# Editing a minibinder against an Abi family protein

A phenylalanine juts from a helix of the target, an Abi family protein from Enterobacterales, offering its ring to any nonpolar side chain within reach. A 63-residue minibinder with three helices was modelled against the surface around it.

Target sequence: MSVYNKPFLTPAELVNIHLEDKGVLFTHPFNKVFAEKALSLINWYRFKSYLYPYLNHSTKEYLPGTEFKNGFDLYLFDCELRELCNKYILRIEVKAKSILDQVITKYLNDPFWYLSDDVFTPNKAPYQERMKIKALMEKSTQEFAVYYKNNYTSTKESYRQNPPFWIAIELMSFDSMMKLIAALDTTKFTSSGKNHLNDFATAMGANTFKEVKSWLYALKELRNKSSHSSRTWNSNYRLPSGFVDNNNNIVGTRITIRPTMKNKIYTTLIVLKIMSKTLISPSEKFEVEFKNLINKYSYISILTHSMGIPSGWDKENIWN

Starting binder: MFSEDMTEDEQFKILKNFLKKHIGIYDEDEDGRKIATEYLKELREDFKKNRKAYVDYLKRYYS

Predicted complex (target, then binder):
């Protein structure tokens, strides 16, 4: 093991040593002066990842004709993509929590079902999530929480200050929702040969409870990148359930998937589109905003390929 | 909306707003008073000399 001793480099030194000396050009409007200023405000390791598609990995020099602007335009695209994804994931989270209540609380006819171990896989009851909700309820000054604390109590002393599920979802994080969903015992929701957790899946646009869990995990991963300003457009993602080969028929229509790039963002964006379809907003549609974003940057030849988007994608019914 | 019919000063204002929004370059302090930096001075001079390159980029970006 050796001591880390690499020198600090100023933005000007980063531009000269790591960009210009490696073959990056600086043309107007985004010349060397701009690049130095941008690198004083954008972390070098964050920014360099947007020039990485133009780097020859064998020589460690940039491809001929590479400009600083090429990386900056991808940086801008990725910022806009994160904003768009975050907008719709937040709406889908609210919807998922509401539908979870409508399906499970109704089926069990129990406002406190999440506090009973009976509906969870043995040894998987969500104790930590119950404690988080209780702590948030105790601290909350919101009108609904204050009113509930002043007027009601749970049906059992052991439930004490935990609220009914339709209040709990107002306090619940996406992560806590996923842990709750993952802990459910599907055998406790089966009657007359029907798994009633599939009603949650159908309301979210999926076919089965297993599938909707996989899809929500994919969106949680995307949400984590979009919320933390992490590189998003060309990163690798968990493959959502049901996306196998080129012949995907998830929503009764053909969806083309590039076979060697299934773990790129495209499959997750299809999940996002499907789950957003059940959101009611006549003036805003994910597919319209996404197509507009891609068109805005259509001059970037590597854009859609690096995202796993196939040729002709925008002609398929899922996007229209 | 960006237009070639705008004055040089109007176009430069749009460029400054673009840079403010996307990388956090400001020409005002917290009280709203105009500030001048060496970068903003250099940017203004470069904009005047290379106006077409800036205008072509902004037109595409805001189209």
């Amino acid at each position: 093991m050796s001591v880390y001793n690499k020198p600090f480099l100023t933005p000007a030194e980063l531009v000269n040593i790591h960009l210009e000396d490696k073959g990056v050009l600086f043309t107007h409007p985004f010349n060397k002066v701009f690049a130095e200023k941008a690198l004083s405000l954008i972390n070098w390791y964050r920014f360099k990842s947007y020039l990485y598609p133009y780097l020859n990995h064998s020589t460690k020099e940039y491809l001929p004709g590479t400009e600083f602007k090429n990386g900056f335009d991808l940086y801008l695209f990725d910022c806009e993509l994160r904003e768009l994804c975050n907008k719709y994931i937040l709406r889908i989270e609210v919807k998922a929590k509401s539908i979870l209540d409508q399906v499970i609380t109704k089926y069990l006819n129990d406002p406190f079902w999440y506090l009973s171990d009976d509906v969870f896989t043995p040894n998987k009851a969500p104790y930590q999530e119950r404690m988080k909700i209780k702590a948030l309820m105790e601290k909350s000054t919101q009108e609904f929480a204050v009113y509930y604390k002043n007027n009601y109590t749970s049906t059992k002393e052991s439930y004490r200050q935990n609220p009914p599920f339709w209040i709990a979802i107002e306090l619940m994080s996406f992560d806590s929702m996923m842990k709750l969903i993952a802990a459910l015992d599907t055998t406790k929701f089966t009657s007359s040969g029907k798994n009633h957790l599939n009603d949650f899946a159908t309301a979210m646009g999926a076919n089965t409870f297993k599938e909707v869990k996989s899809w929500l995990y994919a969106l949680k991963e995307l949400r984590n990148k979009s919320s933390h300003s992490s590189r998003t457009w060309n990163s690798n993602y968990r493959l959502p359930s049901g996306f196998v080969d080129n012949n995907n028929n998830i929503v009764g229509t053909r969806i083309t998937i590039r076979p060697t790039m299934k773990n790129k963002i495209y499959t997750t964006l299809i999940v996002l589109k499907i789950m957003s379809k059940t959101l009611i907003s006549p003036s805003e549609k994910f597919e319209v905003e996404f197509k507009n974003l891609i068109n805005k940057y259509s001059y970037i030849s590597i854009l859609t390929h690096s995202m796993g988007i196939p040729s002709g994608w925008d002609k398929e019914n899922i996007w229209n | 909306m960006f237009s070639e019919d705008m004055t040089e000063d109007e176009q430069f204002k749009i460029l400054k707003n673009f840079l403010k929004k996307h990388i956090g370059i400001y020409d005002e302090d917290e009280d709203g008073r105009k500030i001048a930096t060496e970068y903003l001075k250099e940017l203004r001079e470069d904009f005047k000399k290379n106006r077409k390159a800036y205008v072509d980029y902004l037109k595409r970006y805001y189209s």

A script chose edits to the binder, and each candidate was built on and compared with the best design so far, the baseline. All structures and outcomes came from computational prediction, and binding was never measured.

## Valine in place of Tyr57

The binder's Tyr57 lay against the target's Pro29, Phe30 and Lys69 and hydrogen-bonded to its Asp73. With valine there, predicted affinity decreased. The candidate could not be placed reliably, but a short side chain without a hydroxyl probably could not span the same surface or reach the aspartate.

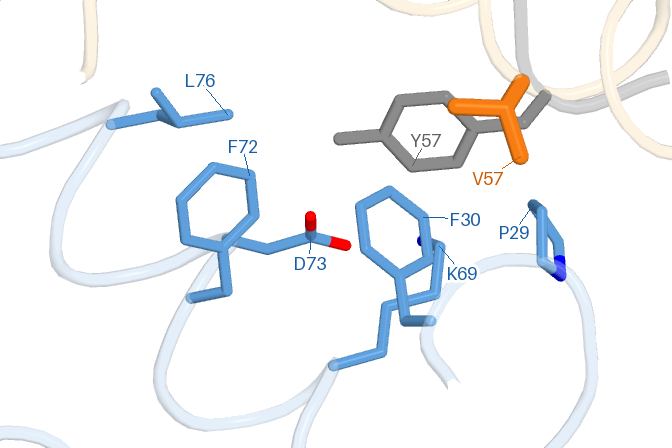
Valine (orange) in place of Tyr57 (gray), with target residues including Pro29, Phe30, Lys69 and Asp73 in blue. Here and below, any dashes link polar atoms that lie close in one sampled model; only those that persist from model to model count as bonds in the text.

## Valine in place of Ile23, leucine in place of Asp46

Ile23, which touched the target's Phe34 and Phe72, became valine, and Asp46, which hydrogen-bonded to the target's His28, became leucine. This candidate came out far behind in the prediction, with no dependable binding position. Valine has less reach and leucine's side chain cannot hydrogen-bond, so either edit could have been responsible.

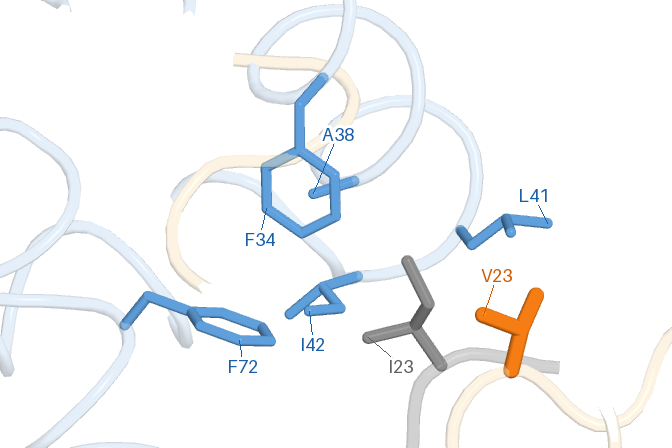
Valine in place of Ile23, overlaid on the baseline's pose near the target's Phe34 and Phe72.

## Phenylalanine in place of Leu19, glutamine in place of Asp46

Phenylalanine replaced Leu19, a neighbour of the target's Phe34, while glutamine replaced Asp46, the partner of the target's His28. Predicted affinity decreased sharply, and the arrangement of the complex was uncertain. The ring may have crowded a snug spot, or the longer, neutral glutamine may have suited the histidine poorly.

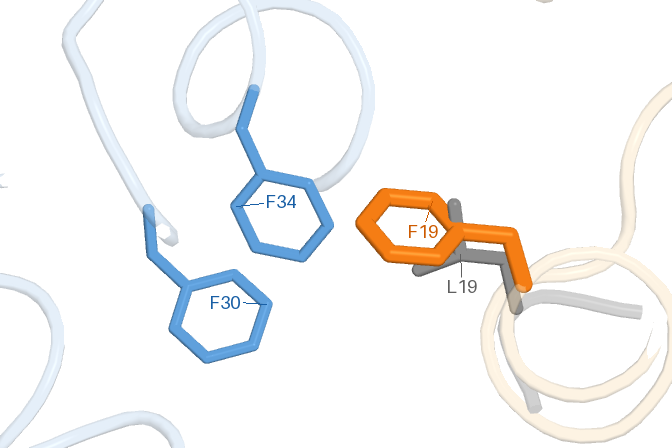
Phenylalanine in place of Leu19, overlaid on the baseline's pose beside the target's Phe30 and Phe34.

## Tyrosine in place of Ile25, aspartate in place of Glu42

The binder's loop residue Ile25 rested on the target's Lys37, and its Glu42 grazed the target's Val33. Changing them to tyrosine and aspartate brought a large decrease in predicted affinity. No trustworthy contacts emerged to explain it.

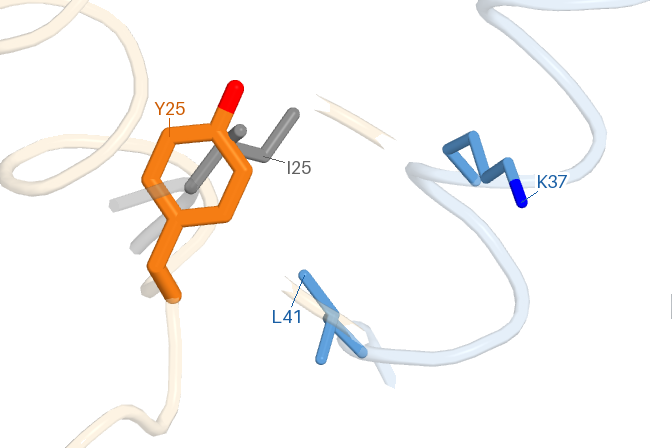
Tyrosine in place of Ile25, with the target's Lys37 and Leu41.

## Alanine in place of Gly24, phenylalanine in place of Tyr39

Gly24, in faint contact with the target's Leu41, became alanine. Tyr39, which leaned on the target's Val33 and Lys37, became phenylalanine. The prediction put the pair far behind and left the binder's position unresolved. Glycine permits backbone turns that other residues resist, so alanine may have strained the loop, though it was not tested alone.

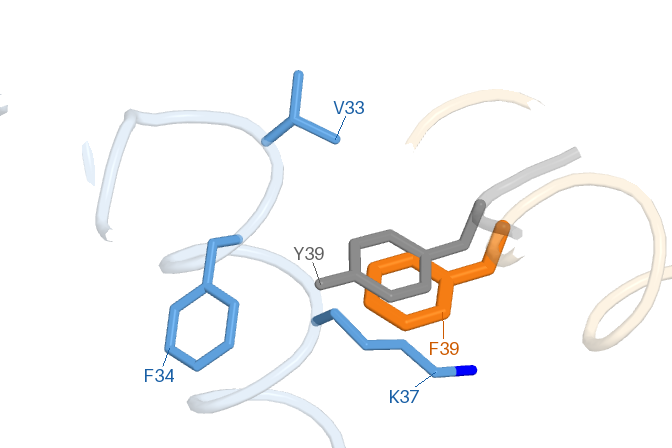
Phenylalanine in place of Tyr39, with the target's Val33, Phe34 and Lys37.

## Lysine in place of Tyr54, tryptophan in place of Tyr61

Tyr54 sat against the target's Pro29 and hydrogen-bonded to its backbone, while Tyr61 touched and hydrogen-bonded to the target's Lys296. With lysine and tryptophan in their places, predicted affinity decreased steeply. The modelled complex was unreliable, but losing either tyrosine's combination of ring and hydroxyl is a plausible cause.

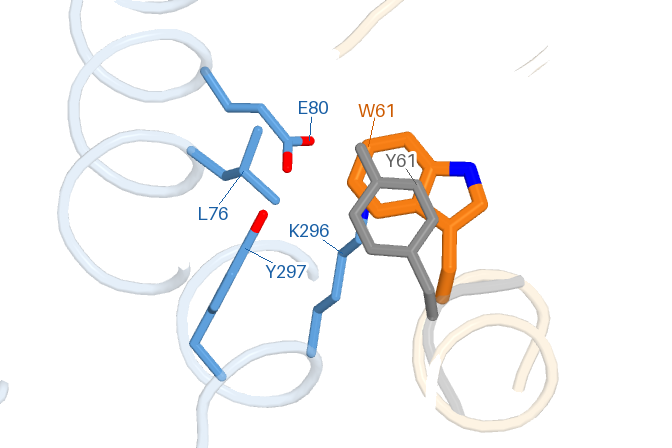
Tryptophan in place of Tyr61, overlaid on the baseline's pose among the target's Leu76, Glu80, Lys296 and Tyr297.

## Alanine in place of Ile23, serine in place of Tyr54

Alanine replaced Ile23 beside the target's Phe34 and Phe72, and serine replaced Tyr54 beside its Pro29. The candidate finished far behind in the prediction, without a convincing placement. Both edits removed much of a side chain, probably leaving nonpolar target surface uncovered.

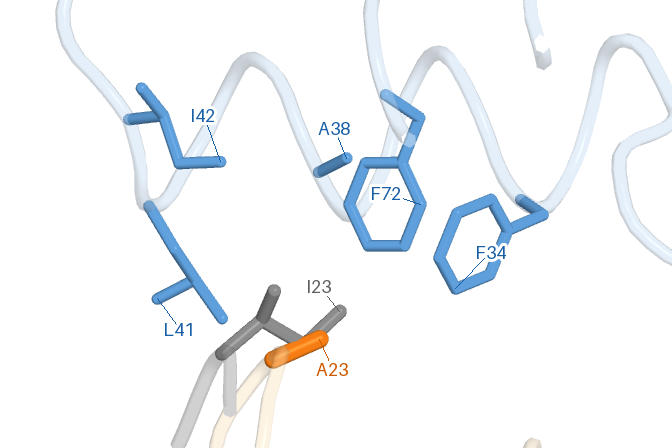
Alanine in place of Ile23, with target residues including Phe34, Leu41 and Phe72.

## Phenylalanine in place of Tyr39, histidine in place of Asn50

Tyr39, next to the target's Val33 and Lys37, again became phenylalanine. Asn50, which touched and hydrogen-bonded to the target's His28, became histidine. Predicted affinity increased, and both edits entered the baseline.

Phe39 kept the old contacts and added the target's Phe34, His50 preserved the interactions with His28, and the binder's Glu42 settled against Val33. A ring without a hydroxyl may suit this greasy patch, although credit cannot be divided between the edits. The result also made alanine at position 24 the likelier cause of the earlier loss.

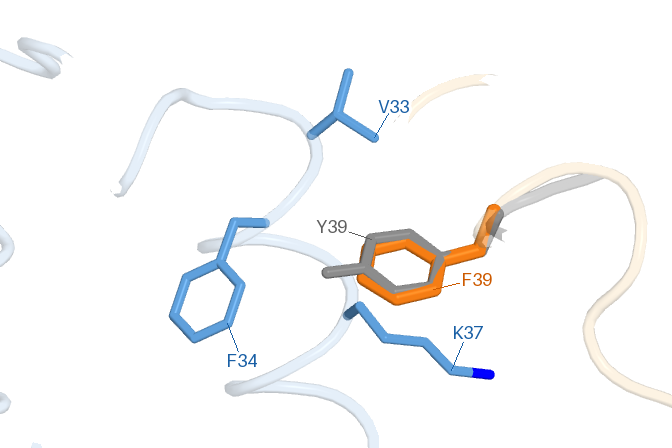
Phenylalanine in place of Tyr39, beside the target's Val33, Phe34 and Lys37.

## Lysine in place of Glu42

Glu42 now lay against the target's Val33, and lysine reversed its charge. Predicted affinity decreased greatly. Lys42 only brushed the valine, and contacts shifted elsewhere: the binder's Ile23 took over from Ile25 at the target's Leu41, while Tyr61 traded its hydrogen bonds to the target's Glu80 and Lys296 for a backbone bond to Lys296 and contact with Leu76. The whole binder may have sat less favorably.

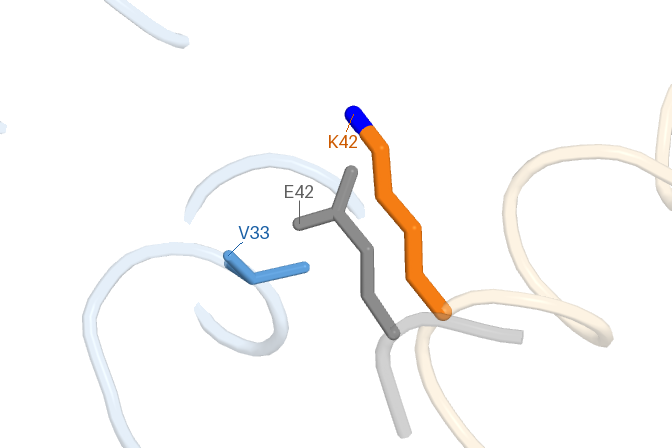
Lysine in place of Glu42, with the target's Val33.

## Phenylalanine in place of Leu15, lysine in place of Glu42

The same lysine replaced Glu42 beside the target's Val33, this time with phenylalanine in place of Leu15, which had no consistent target contact. The pair came out ahead in the prediction and became the baseline.

Phe15 reached the target's Pro29 and Phe30, and Lys42 rested on Val33, although other contacts were lost, including Tyr54's hydrogen bond to the target's backbone. Since lysine alone had done badly on the same baseline, the gain pointed to Phe15, whose ring probably bridged a gap that leucine could not.

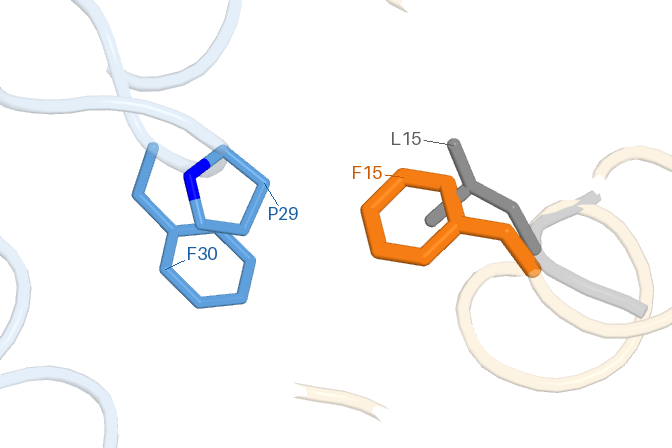
Phenylalanine in place of Leu15, with the target's Pro29 and Phe30.

## Valine in place of Ile25

Ile25, then touching the target's Lys37 and Leu41, was trimmed to valine. Predicted affinity was essentially unchanged, so the baseline kept isoleucine. Val25 held only Lys37, and Phe15 lost the target's Phe30, but Ile23 picked up the target's Ala38 and Ile42, perhaps compensating.

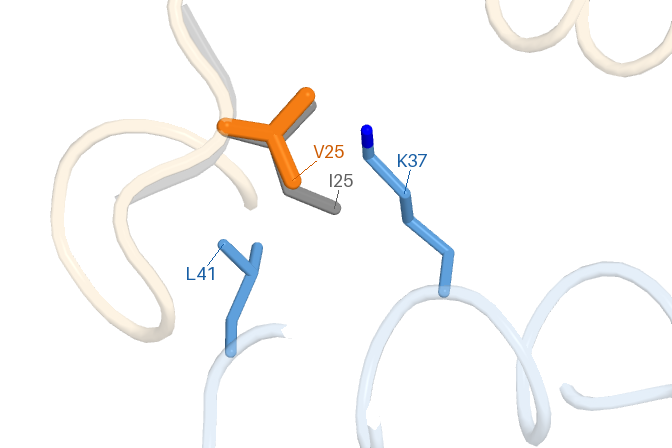
Valine in place of Ile25, with the target's Lys37 and Leu41.

## Tryptophan in place of Phe15, aspartate in place of Ile25

Tryptophan replaced Phe15 over the target's Pro29 and Phe30, and aspartate replaced Ile25 over its Lys37 and Leu41. In the prediction, this candidate fell far behind.

Trp15 added contact with the target's Phe34, but the binder's Ile23 and Phe39 both lost theirs, and Asp25 hardly reached either of isoleucine's partners. The bulky ring may have displaced its neighbours. Alternatively, position 25 may need nonpolar contact more than a charge opposite to the lysine's.

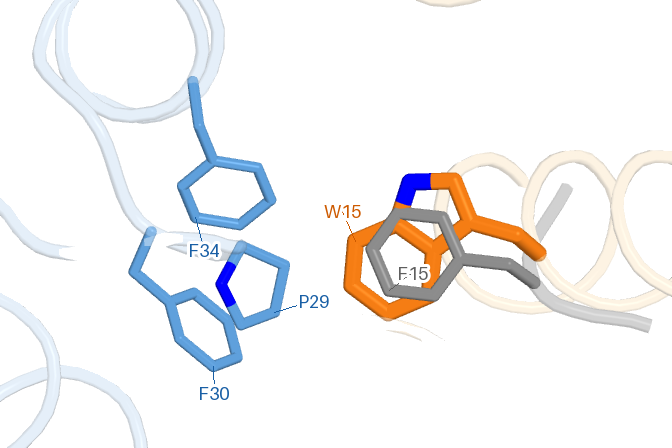
Tryptophan in place of Phe15, with the target's Pro29, Phe30 and Phe34.

## Aspartate in place of Gly24, glutamine in place of Arg60

Gly24, at the fringe of the target's Leu41, became aspartate. Glutamine replaced Arg60, which touched and hydrogen-bonded to the target's Tyr299 but lay near the like charge of its Lys69. A large decrease in predicted affinity followed, with no clear binding position. Any relief from repulsion was apparently outweighed by losing the flexible glycine, the long arginine, or both.

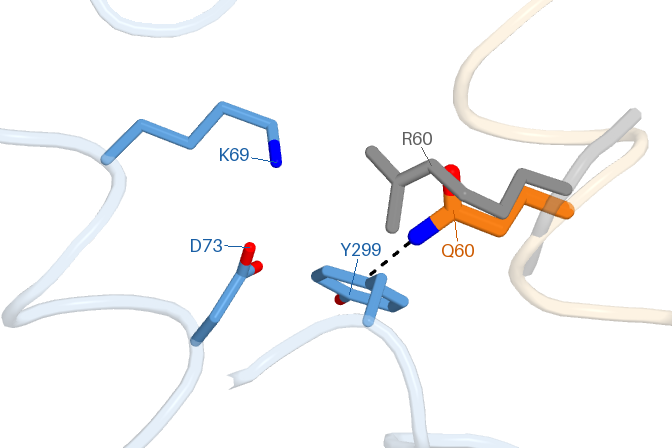
Glutamine in place of Arg60, with the target's Lys69, Asp73 and Tyr299.

## Leucine in place of Tyr54

Tyr54 still lay against the target's Pro29 when it was changed to leucine. This single edit left the candidate far behind in the prediction and its placement in doubt. Because the baseline already lacked the hydrogen bond here, the ring itself probably mattered. Aromatic faces pair well with proline, and neither leucine nor the earlier lysine and serine offered one.

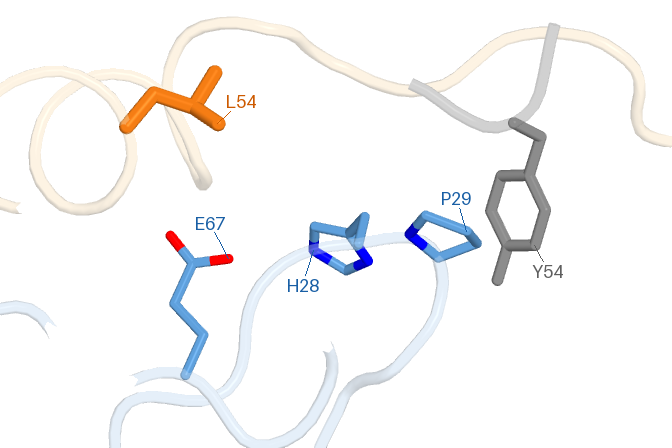
Leucine in place of Tyr54, overlaid on the baseline's pose near the target's His28, Pro29 and Glu67.

## Valine in place of Ala53, histidine in place of Arg60

Valine replaced Ala53, which touched the target's His28, and histidine replaced Arg60, the hydrogen-bond partner of its Tyr299. Predicted affinity decreased markedly. Val53 still met His28, while His60 stayed against Tyr299 but bonded instead to the backbone of the target's Lys296. These modest contact changes did not explain so large a loss.

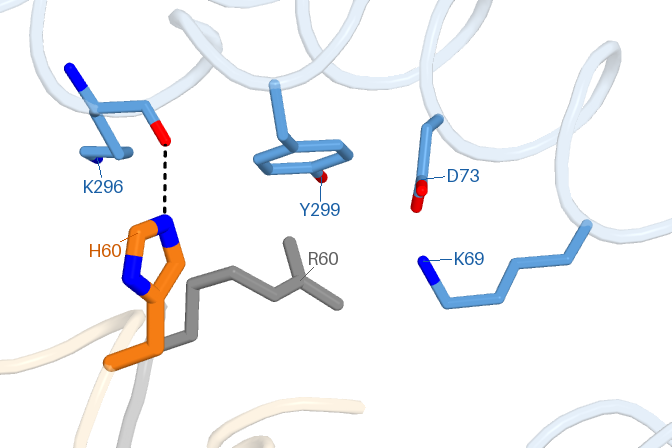
Histidine in place of Arg60, with the target's Lys69, Asp73, Lys296 and Tyr299.

## Methionine in place of Leu43

Leu43, on the binder's second helix, made no lasting contact with the target. With methionine there, predicted affinity increased, and the edit was kept. Met43 touched the target's Val33 and Phe34, although Phe15 slipped off its Phe30. The longer, unbranched side chain probably reached a surface that leucine could not.

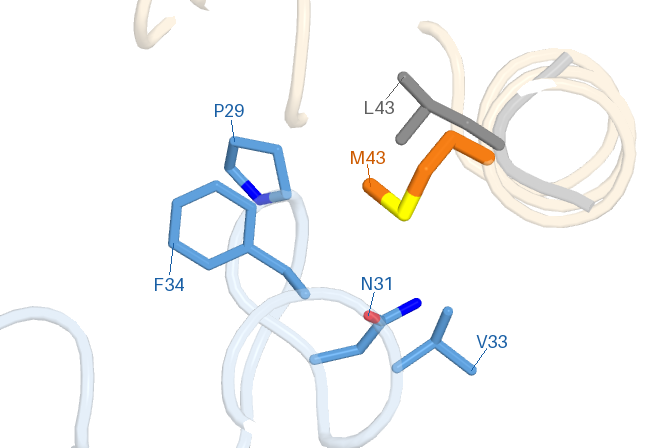
Methionine in place of Leu43, with the target's Pro29, Asn31, Val33 and Phe34.

## The resulting design

The methionine candidate was the best overall, far ahead of the start in the prediction and with a confidently modelled interface. It carried phenylalanine in place of both Leu15 and Tyr39, lysine in place of Glu42, methionine in place of Leu43 and histidine in place of Asn50.

Final binder: MFSEDMTEDEQFKIFKNFLKKHIGIYDEDEDGRKIATEFLKKMREDFKKHRKAYVDYLKRYYS

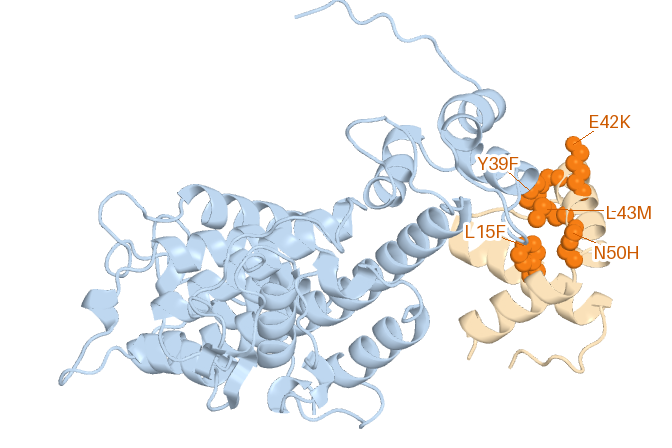
The final complex, with the target in pale blue, the binder in pale orange and side chains that differ from the start as orange spheres.

## What this target wants from a binder

The predictions favored nonpolar side chains surrounding the target's Phe34, supplied by the binder's Leu19, Ile23, Phe39 and Met43. Nearby, isoleucine or valine served at binder position 25. The binder's Phe18 and His22 covered the target's Leu76, but were never varied.

Around the target's Pro29, the predictions favored aromatic rings at binder positions 15, 54 and 57, with Tyr57 also hydrogen-bonding to the target's Asp73. Polar groups completed the modelled interface: Asp46 and His50 bonded to the target's His28, Tyr61 bonded to its Glu80 and Lys296, and Arg60 lay against its Tyr299.

The clearest things to avoid were removing the ring at position 54 or 57 and introducing Lys42 without Phe15. Candidates that replaced Gly24, Asp46 or Arg60, shortened Ile23, or put tyrosine or aspartate at position 25 also fell far behind in the prediction, though those edits always came paired with another, so their individual costs remained uncertain.